# Side-chain choices for a minibinder against a bacterial flavodoxin domain

The site on this bacterial flavodoxin domain-containing protein posed a mixed chemical problem. A helix offered greasy phenylalanine, leucine and methionine side chains bordered by lysines, while neighbouring glycine-rich loops offered polar backbone groups. A binder had to cover the first surface without burying unpaired polar atoms on the second.

Target sequence: MNVLVVYQSNTGFTAQYAEWIAQALGGEAKPLKQVTASEISAAGMVIYGGWIFGNMISGLNKMTGRGCKPAAVFAVGATPASERISQAITETNKLGDTPFFYLEGGFRTDKLSFFQKILLKMVKKMAAQKENKTEQDLFMEQTLGTSFDRSDKKTIEPLVTYCKGLNG

Starting binder, 81 residues in four helices and a short tail: SEFAEEIDRIFDRILEAAEEGDDEEAERLGREIIRKVDDYAAGNPDLKEDAEMFKMTLRMMVAALINGTTDEFLRQFPLFF

Predicted structure:
Amino acid sequence: MNVLVVYQSNTGFTAQYAEWIAQALGGEAKPLKQVTASEISAAGMVIYGGWIFGNMISGLNKMTGRGCKPAAVFAVGATPASERISQAITETNKLGDTPFFYLEGGFRTDKLSFFQKILLKMVKKMAAQKENKTEQDLFMEQTLGTSFDRSDKKTIEPLVTYCKGLNG
Amino acid sequence: SEFAEEIDRIFDRILEAAEEGDDEEAERLGREIIRKVDDYAAGNPDLKEDAEMFKMTLRMMVAALINGTTDEFLRQFPLFF
Repeated sequence: MNVLVVYQSNTGFTAQYAEWIAQALGGEAKPLKQVTASEISAAGMVIYGGWIFGNMISGLNKMTGRGCKPAAVFAVGATPASERISQAITETNKLGDTPFFYLEGGFRTDKLSFFQKILLKMVKKMAAQKENKTEQDLFMEQTLGTSFDRSDKKTIEPLVTYCKGLNG
Repeated sequence: SEFAEEIDRIFDRILEAAEEGDDEEAERLGREIIRKVDDYAAGNPDLKEDAEMFKMTLRMMVAALINGTTDEFLRQFPLFF
């Protein structure tokens, strides 16, 4: 069974995870903008991954708009993983019973777009104004404007194990 | 850049208006930023998708400031990159 990992990446973290997952499953990773409907139809298993925007998984709407229901979905974000984040993303994206896996990425300030740089400064100001700061607020204040990488290849193993079980 | 500094100054005014409970002024200033972003992107078509993402996020930020839900917004922010 051929495995196709379709992804949309912003600063490279999602692309890296897509490559790791594809290698672990003996498949191929392709960017959403390069994959054809024919390739999706021909795949025995499709996995989709995108970066997170407002709890939205980038590019997922284009996959579902083509009538594709991935066997598994992953999302990459800079926020530390938690059950709460995974649940929020699952609900927002209406994933239903589709298996979902949140993977920690990072920040690449050298890869930020023109408007993303403006936005980062604005969000940093919002975070700085809060009186009752949570651990997440402090994380944002300390990490905004710096490059960091929290990616870890081992975190793909639950997704890979799940997908291998589908073959079995 | 001069554009980025102008947007930054307007955002400071949004923060002040929201802190004072002046929701109408915060929304007006948000719309002002939207108009300026549209004008800038019209002269820089390569930035069109980037500008659309910025505007969507800005609308979420203003709504969070007005509704007192900045905690929810900030918990999600690192996810944008």

Every structure and outcome here was computed, so all statements about binding are predictions rather than measurements. Each design was made from, and compared with, the best one so far, called the parent.

## 1. F77Y

F77Y performed on a par with the parent in silico and was not kept. Phe77, in the binder's fourth helix, had rested against target Leu119, Leu120, Val123, Met140 and Leu144. Tyr77 lay instead against target Gly54 and Asn55, a more polar setting that may have suited its hydroxyl.

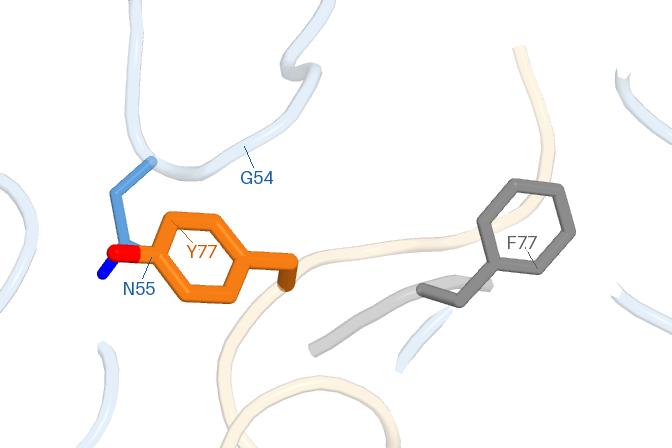
F77Y near target Gly54 and Asn55, with the old binder laid onto the new pose, the old side chain gray, the new one orange and target residues blue. Here and below, any dashes link polar atoms that lie close in one sampled model; the discussion ignores those that don't recur across predictions.

## 2. F3L

In silico, F3L was level with the parent, which stayed in place. Phe3, in the binder's first helix, had covered target Phe114, Phe115 and Ile118. The smaller leucine lost Ile118 but reached both rings, suggesting that an aliphatic side chain could serve here.

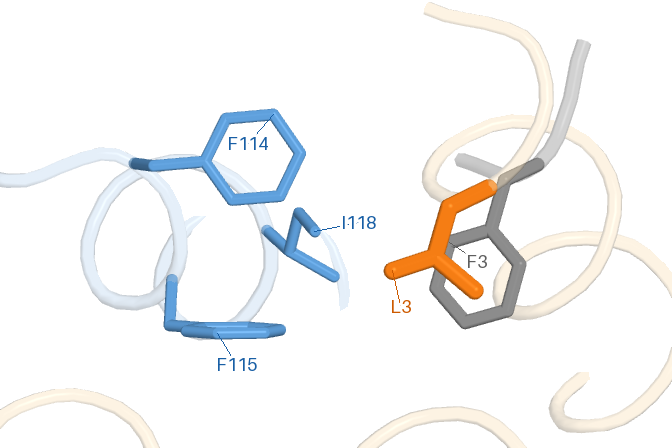
F3L with target Phe114, Phe115 and Ile118.

## 3. E2R+F77Y+L79N

This design outperformed the parent in silico and took its place. In the binder's tail, Leu79 had simply leaned on target Ile52 and Thr79. Asn79 kept the Ile52 contact and hydrogen-bonded to target Thr79 and the backbones of Gly54 and Ala78, as suits an amide among loops. Binder Tyr77 now stayed by target Val123, Met140 and Leu144 and bonded to the Gly145 backbone. Binder position 2 made no lasting contact before or after. F77Y alone had been neutral, but the gain could not be assigned to any single replacement.

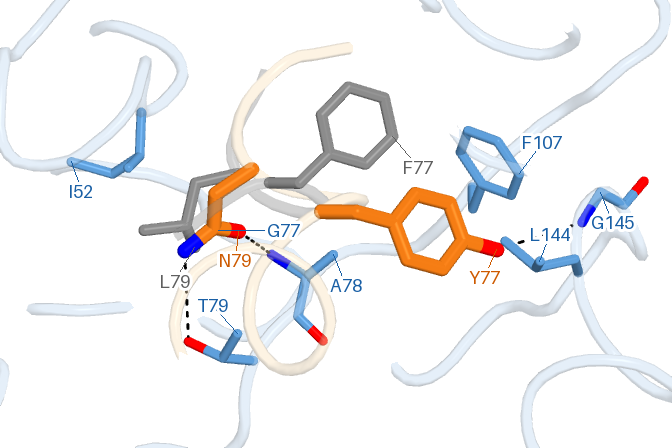
L79N and F77Y with target Ile52, Ala78, Thr79, Phe107, Leu144 and Gly145.

## 4. M53L+L74M+N79Q

The combination matched the parent in silico and was set aside. Binder Leu53 covered target Trp51 and Phe53 as methionine had. Binder Met74 kept target Ala127 but exchanged Met126 and Met140 for Val123. The longer binder Gln79 gave up the hydrogen bonds to target Ala78 and Thr79 while adding one to the Gly54 backbone. Each replacement preserved its chemical class, which plausibly explained the tie.

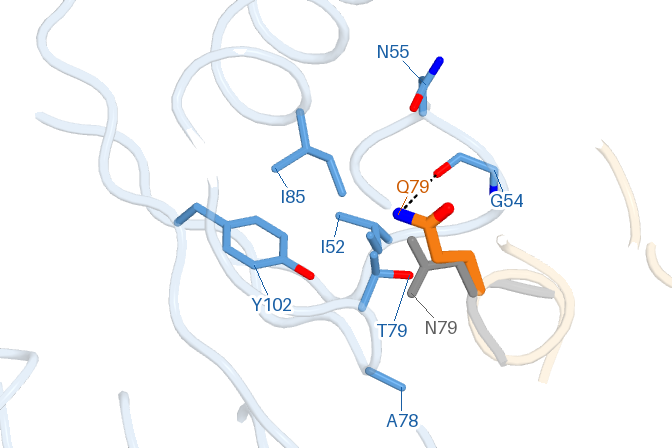
N79Q with target Ile52, Gly54, Asn55, Ala78 and Thr79.

## 5. I7D+D50M+F54Y

Together these underperformed in silico and were dropped. Binder Asp7 lost isoleucine's contact with target Ile118. In the binder's third helix, Met50 touched target Trp51 and Phe115 but could not reproduce aspartate's hydrogen bonds to Ser113 and the Phe114 and Phe115 backbones. Binder Tyr54 left target Ile118 and Met122 for Phe53 and Gln116, and the pose shifted. Lost hydrogen bonds and added polarity on a greasy face were both plausible causes.

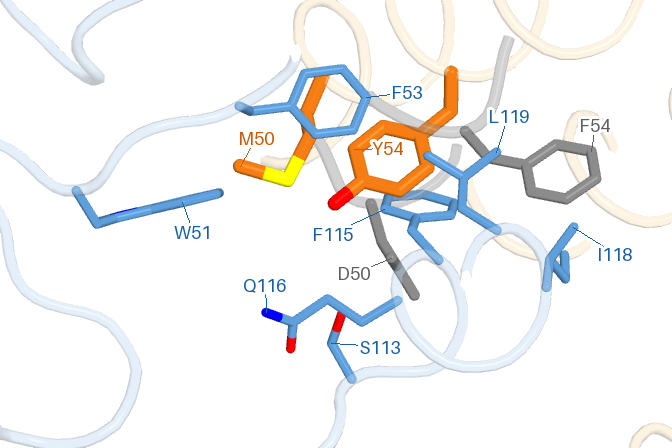
F54Y and D50M with target Trp51, Phe53, Ser113, Phe115, Gln116, Ile118 and Leu119.

## 6. F81S

F81S outperformed the parent in silico and was carried forward. The binder's terminal Phe81 had occupied a pocket of target Phe107, Leu112, Gln116, Leu119 and Leu120. Ser81 settled elsewhere, by target Phe13, Val76 and Gly77, hydrogen-bonding to Thr11 and the Ala78 and Gly106 backbones.

The tail rearranged so that binder Phe80 filled the vacated pocket, while binder Tyr77 moved to target Phe53 and Gly54. The gain probably came from adding a polar anchor while keeping a ring in the pocket.

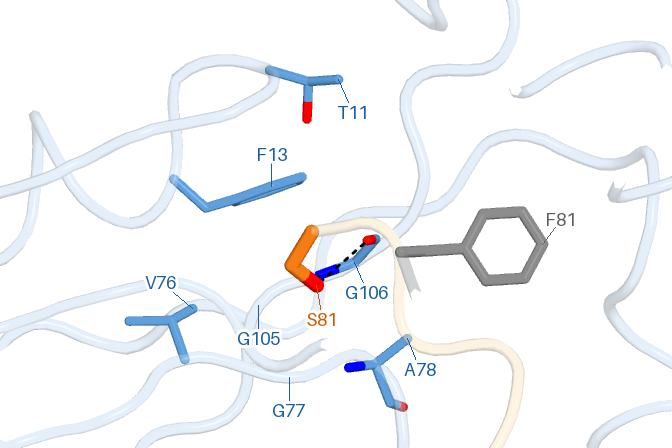
F81S with target Thr11, Phe13, Val76, Gly77, Ala78 and Gly106, the old binder laid onto the new pose.

## 7. F11L

With F11L the binder underperformed in silico, so phenylalanine stayed. From the first helix, its ring had spanned target Met122, Lys125 and Met126, whereas leucine reached only Met122. Binder Phe3, Phe54 and Met61 also lost contacts along that target helix. Hydrophobicity alone was apparently insufficient without the ring's breadth.

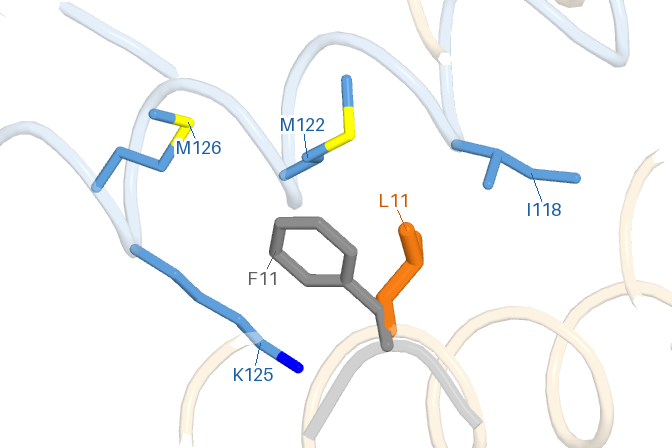
F11L with target Ile118, Met122, Lys125 and Met126.

## 8. F3D+M53Y+Y77H

The design underperformed the parent in silico and was discarded. Binder Asp3 only grazed target Phe114, where phenylalanine had covered Phe114, Phe115 and Ile118. Binder Tyr53 merely brushed target Phe53, losing methionine's contacts with Trp51 and Gln116. Binder His77 left target Phe53 and Gly54 for Met140. Thinner coverage of the target's aromatic rings was a likely cost, though no replacement was isolated.

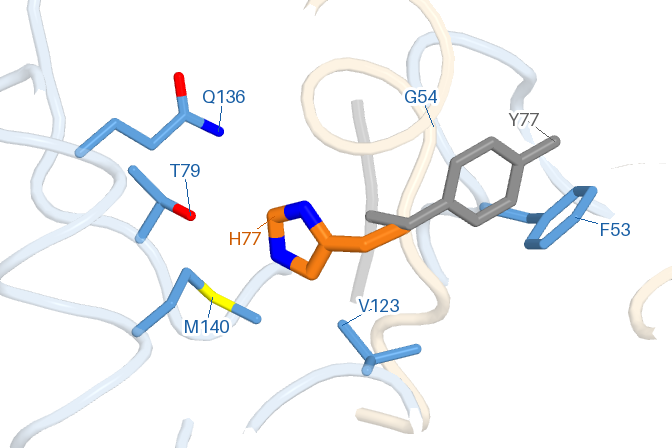
Y77H with target Phe53, Gly54, Val123 and Met140.

## 9. D8L+F11K+F73D

This variant underperformed by a wide margin in silico and was rejected. No reliable binding arrangement emerged, leaving only the old contacts to interpret. Binder Asp8 had formed salt bridges with target Lys121 and Lys125, which leucine cannot do. Binder Phe11 and Phe73 had both covered target Met126. Charges in their place would presumably be costly to bury, and binder Lys11 might also have repelled target Lys125.

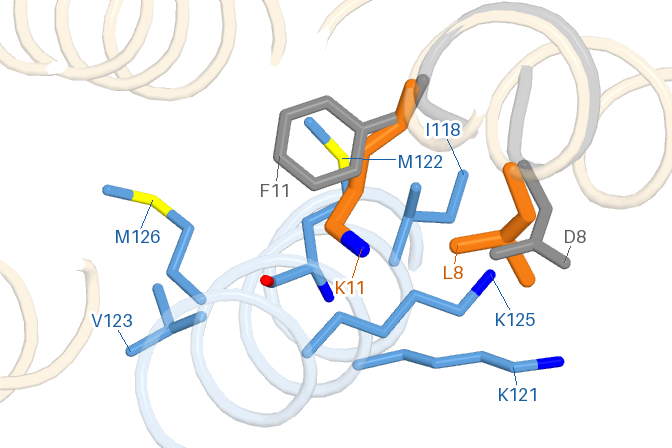
D8L and F11K laid onto the earlier design's pose, with target Lys121, Met122, Lys125 and Met126.

## 10. S1Y+V37L+D50N

In silico these replacements fell far short of the parent, and none was retained. Binder Tyr1 found no stable partner where serine had skimmed target Phe114, and binder Leu37 touched target Phe115 as valine had. Binder Asn50 lost aspartate's hydrogen bonds to target Ser113 and the Phe115 backbone. A carboxylate suits the exposed amide groups at the start of a helix, so that loss was a reasonable suspect, though an unproven one.

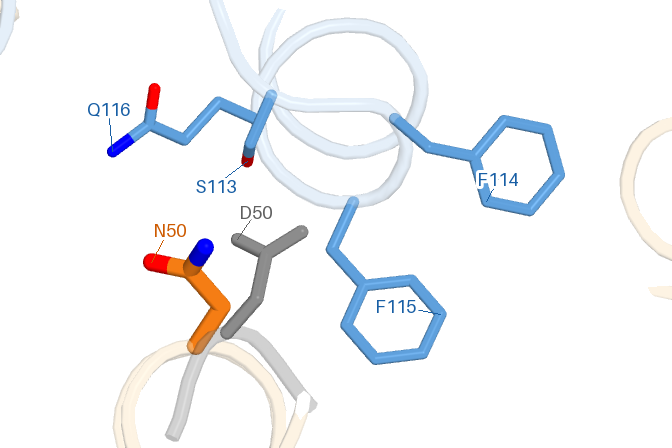
D50N with target Ser113, Phe114, Phe115 and Gln116.

## 11. L15H+L47Q+F80R

The trio underperformed severely in silico, leaving the parent unchanged. Binder His15 added a contact with target Met126 and a hydrogen bond to Gln129. Binder Gln47 kept leucine's partners, target Phe114 and Phe115, but offered them a polar group. Binder Arg80 made only glancing contacts, abandoning Phe80's pocket among target Phe53, Phe107, Leu112, Leu119 and Leu120. That was the most conspicuous loss, although the other replacements may have contributed.

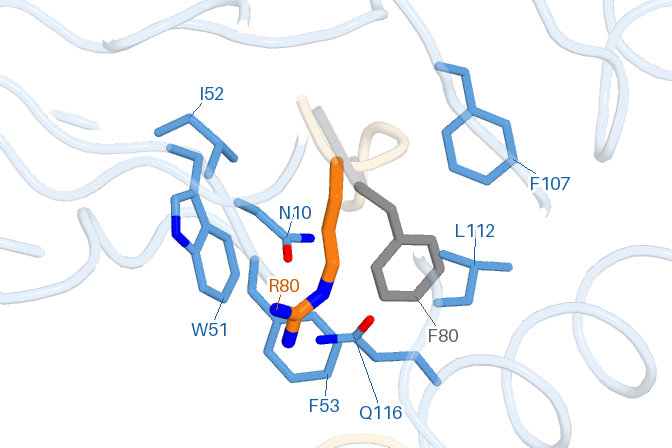
F80R with target Asn10, Trp51, Ile52, Phe53, Phe107, Leu112 and Gln116.

## 12. S81N

S81N underperformed in silico, and serine was retained. Binder Asn81 stayed by target Phe13, Val76 and Gly77 and still bonded to the Gly106 backbone. It lost serine's bonds to target Thr11 and Ala78, its own backbone engaging Ser9, Phe13 and Thr14 instead. Binder Pro78 also slipped off target Met140 and Leu144. Hydrogen bonds remained plentiful, so the larger side chain may have displaced the tail unfavorably.

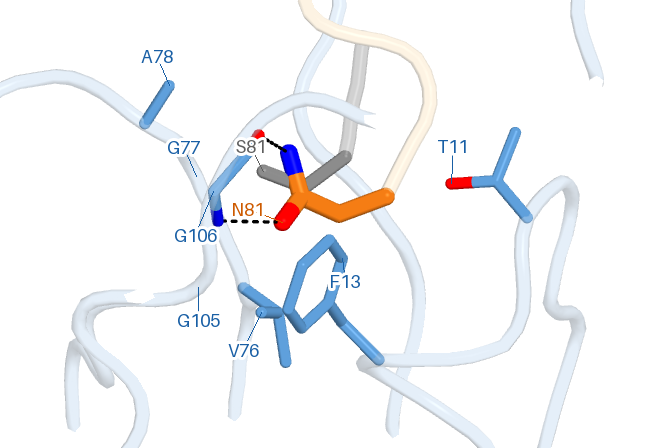
S81N with target Thr11, Phe13, Val76, Gly77, Ala78 and Gly106.

## 13. V37I+L58Q+S81N

The parent stood, as this design underperformed it in silico. Binder Ile37 kept valine's contact with target Phe115, and binder Gln58, like leucine, scarcely reached target Met122. Binder Asn81 repeated the shifted bonding of design 12, which could have accounted for the result without the other replacements.

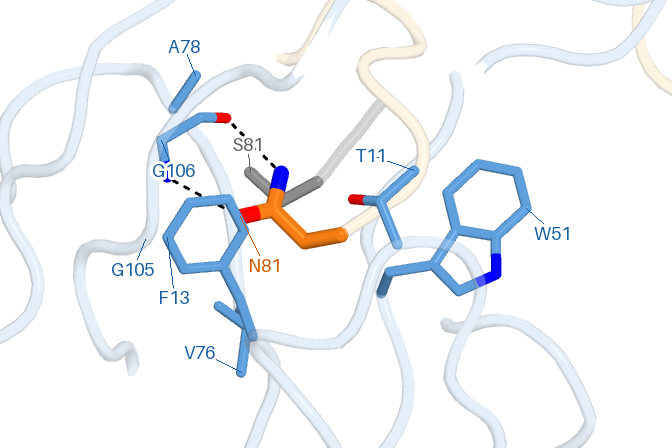
S81N in the combined design, with target Thr11, Phe13, Trp51, Val76, Ala78 and Gly106.

## 14. P78S

P78S outperformed the parent in silico and succeeded it. Pro78, at the start of the binder's tail, had pressed against target Met140 and Leu144. Ser78 only brushed these, along with Phe107 and Val123, and binder Ser81 lost its bond to target Ala78. The contacts did not explain the gain; releasing proline's backbone constraint may have eased the tail's fit.

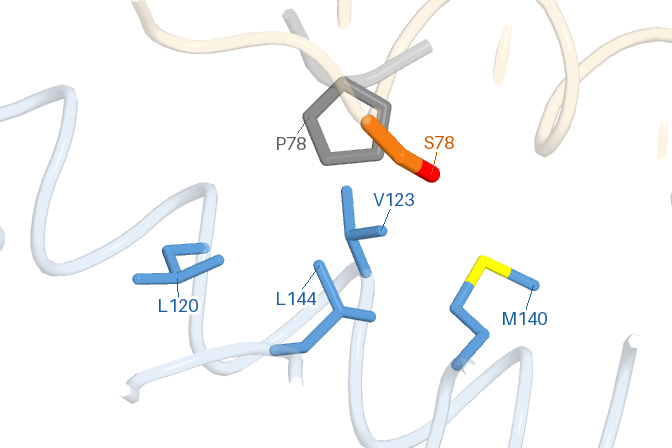
P78S with target Leu120, Val123, Met140 and Leu144.

## 15. T57A

T57A neither outperformed nor underperformed in silico, and was not adopted. In the binder's third helix, alanine touched target Phe53 and Leu119 just as threonine had, suggesting that the hydroxyl contributed little.

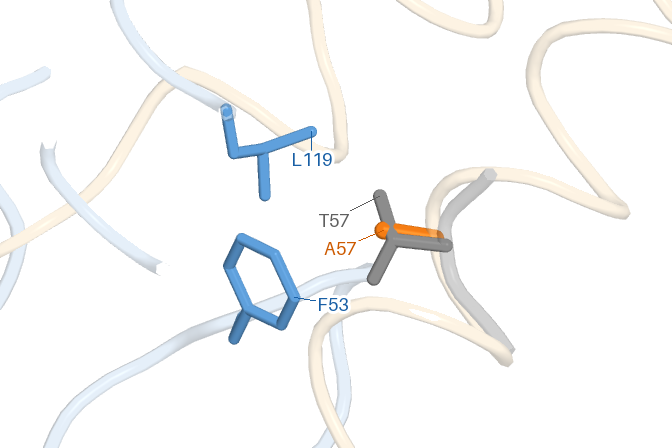
T57A with target Phe53 and Leu119.

## The resulting binder

Design 14 was the best overall, carrying E2R+F77Y+P78S+L79N+F81S. It far outperformed the starting binder in silico, with a confidently predicted interface.

Final sequence: SRFAEEIDRIFDRILEAAEEGDDEEAERLGREIIRKVDDYAAGNPDLKEDAEMFKMTLRMMVAALINGTTDEFLRQYSNFS

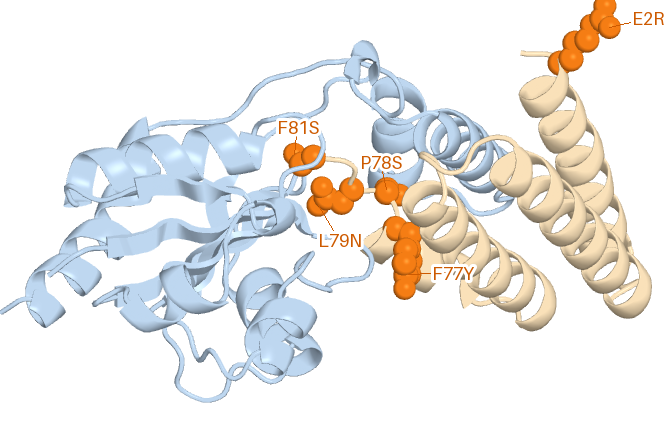
The whole final complex, with the target pale blue, the binder pale orange and side chains that differ from the start as orange spheres.

## What the predictions favored

Along the target's helix, the predictions favored broad hydrophobic cover. Binder Phe11 over target Met122 and Met126 had the most direct support, since even leucine fell short. Binder Phe3, Ile7, Leu47 and Phe54 covered the patch around target Phe114, Phe115 and Ile118, with leucine acceptable at position 3. Binder Met61, Phe73 and Leu74 closed around target Met126. Acidic residues lined the edges: binder Asp8 and Asp12 paired with target Lys125, and binder Asp50 bonded to target Ser113 and the Phe115 backbone.

In the binder's tail, they favored a phenylalanine at position 80 for the pocket by target Phe107 and Leu119, surrounded by compact polar residues: serine over proline at 78, an amide at 79, and serine over either phenylalanine or asparagine at 81.

The changes to avoid were a smaller side chain at binder position 11, a bulkier one at 81, charges in place of interface hydrophobes and loss of the Asp50 carboxylate. The last two lessons were less certain, because they rested on designs with several replacements at once.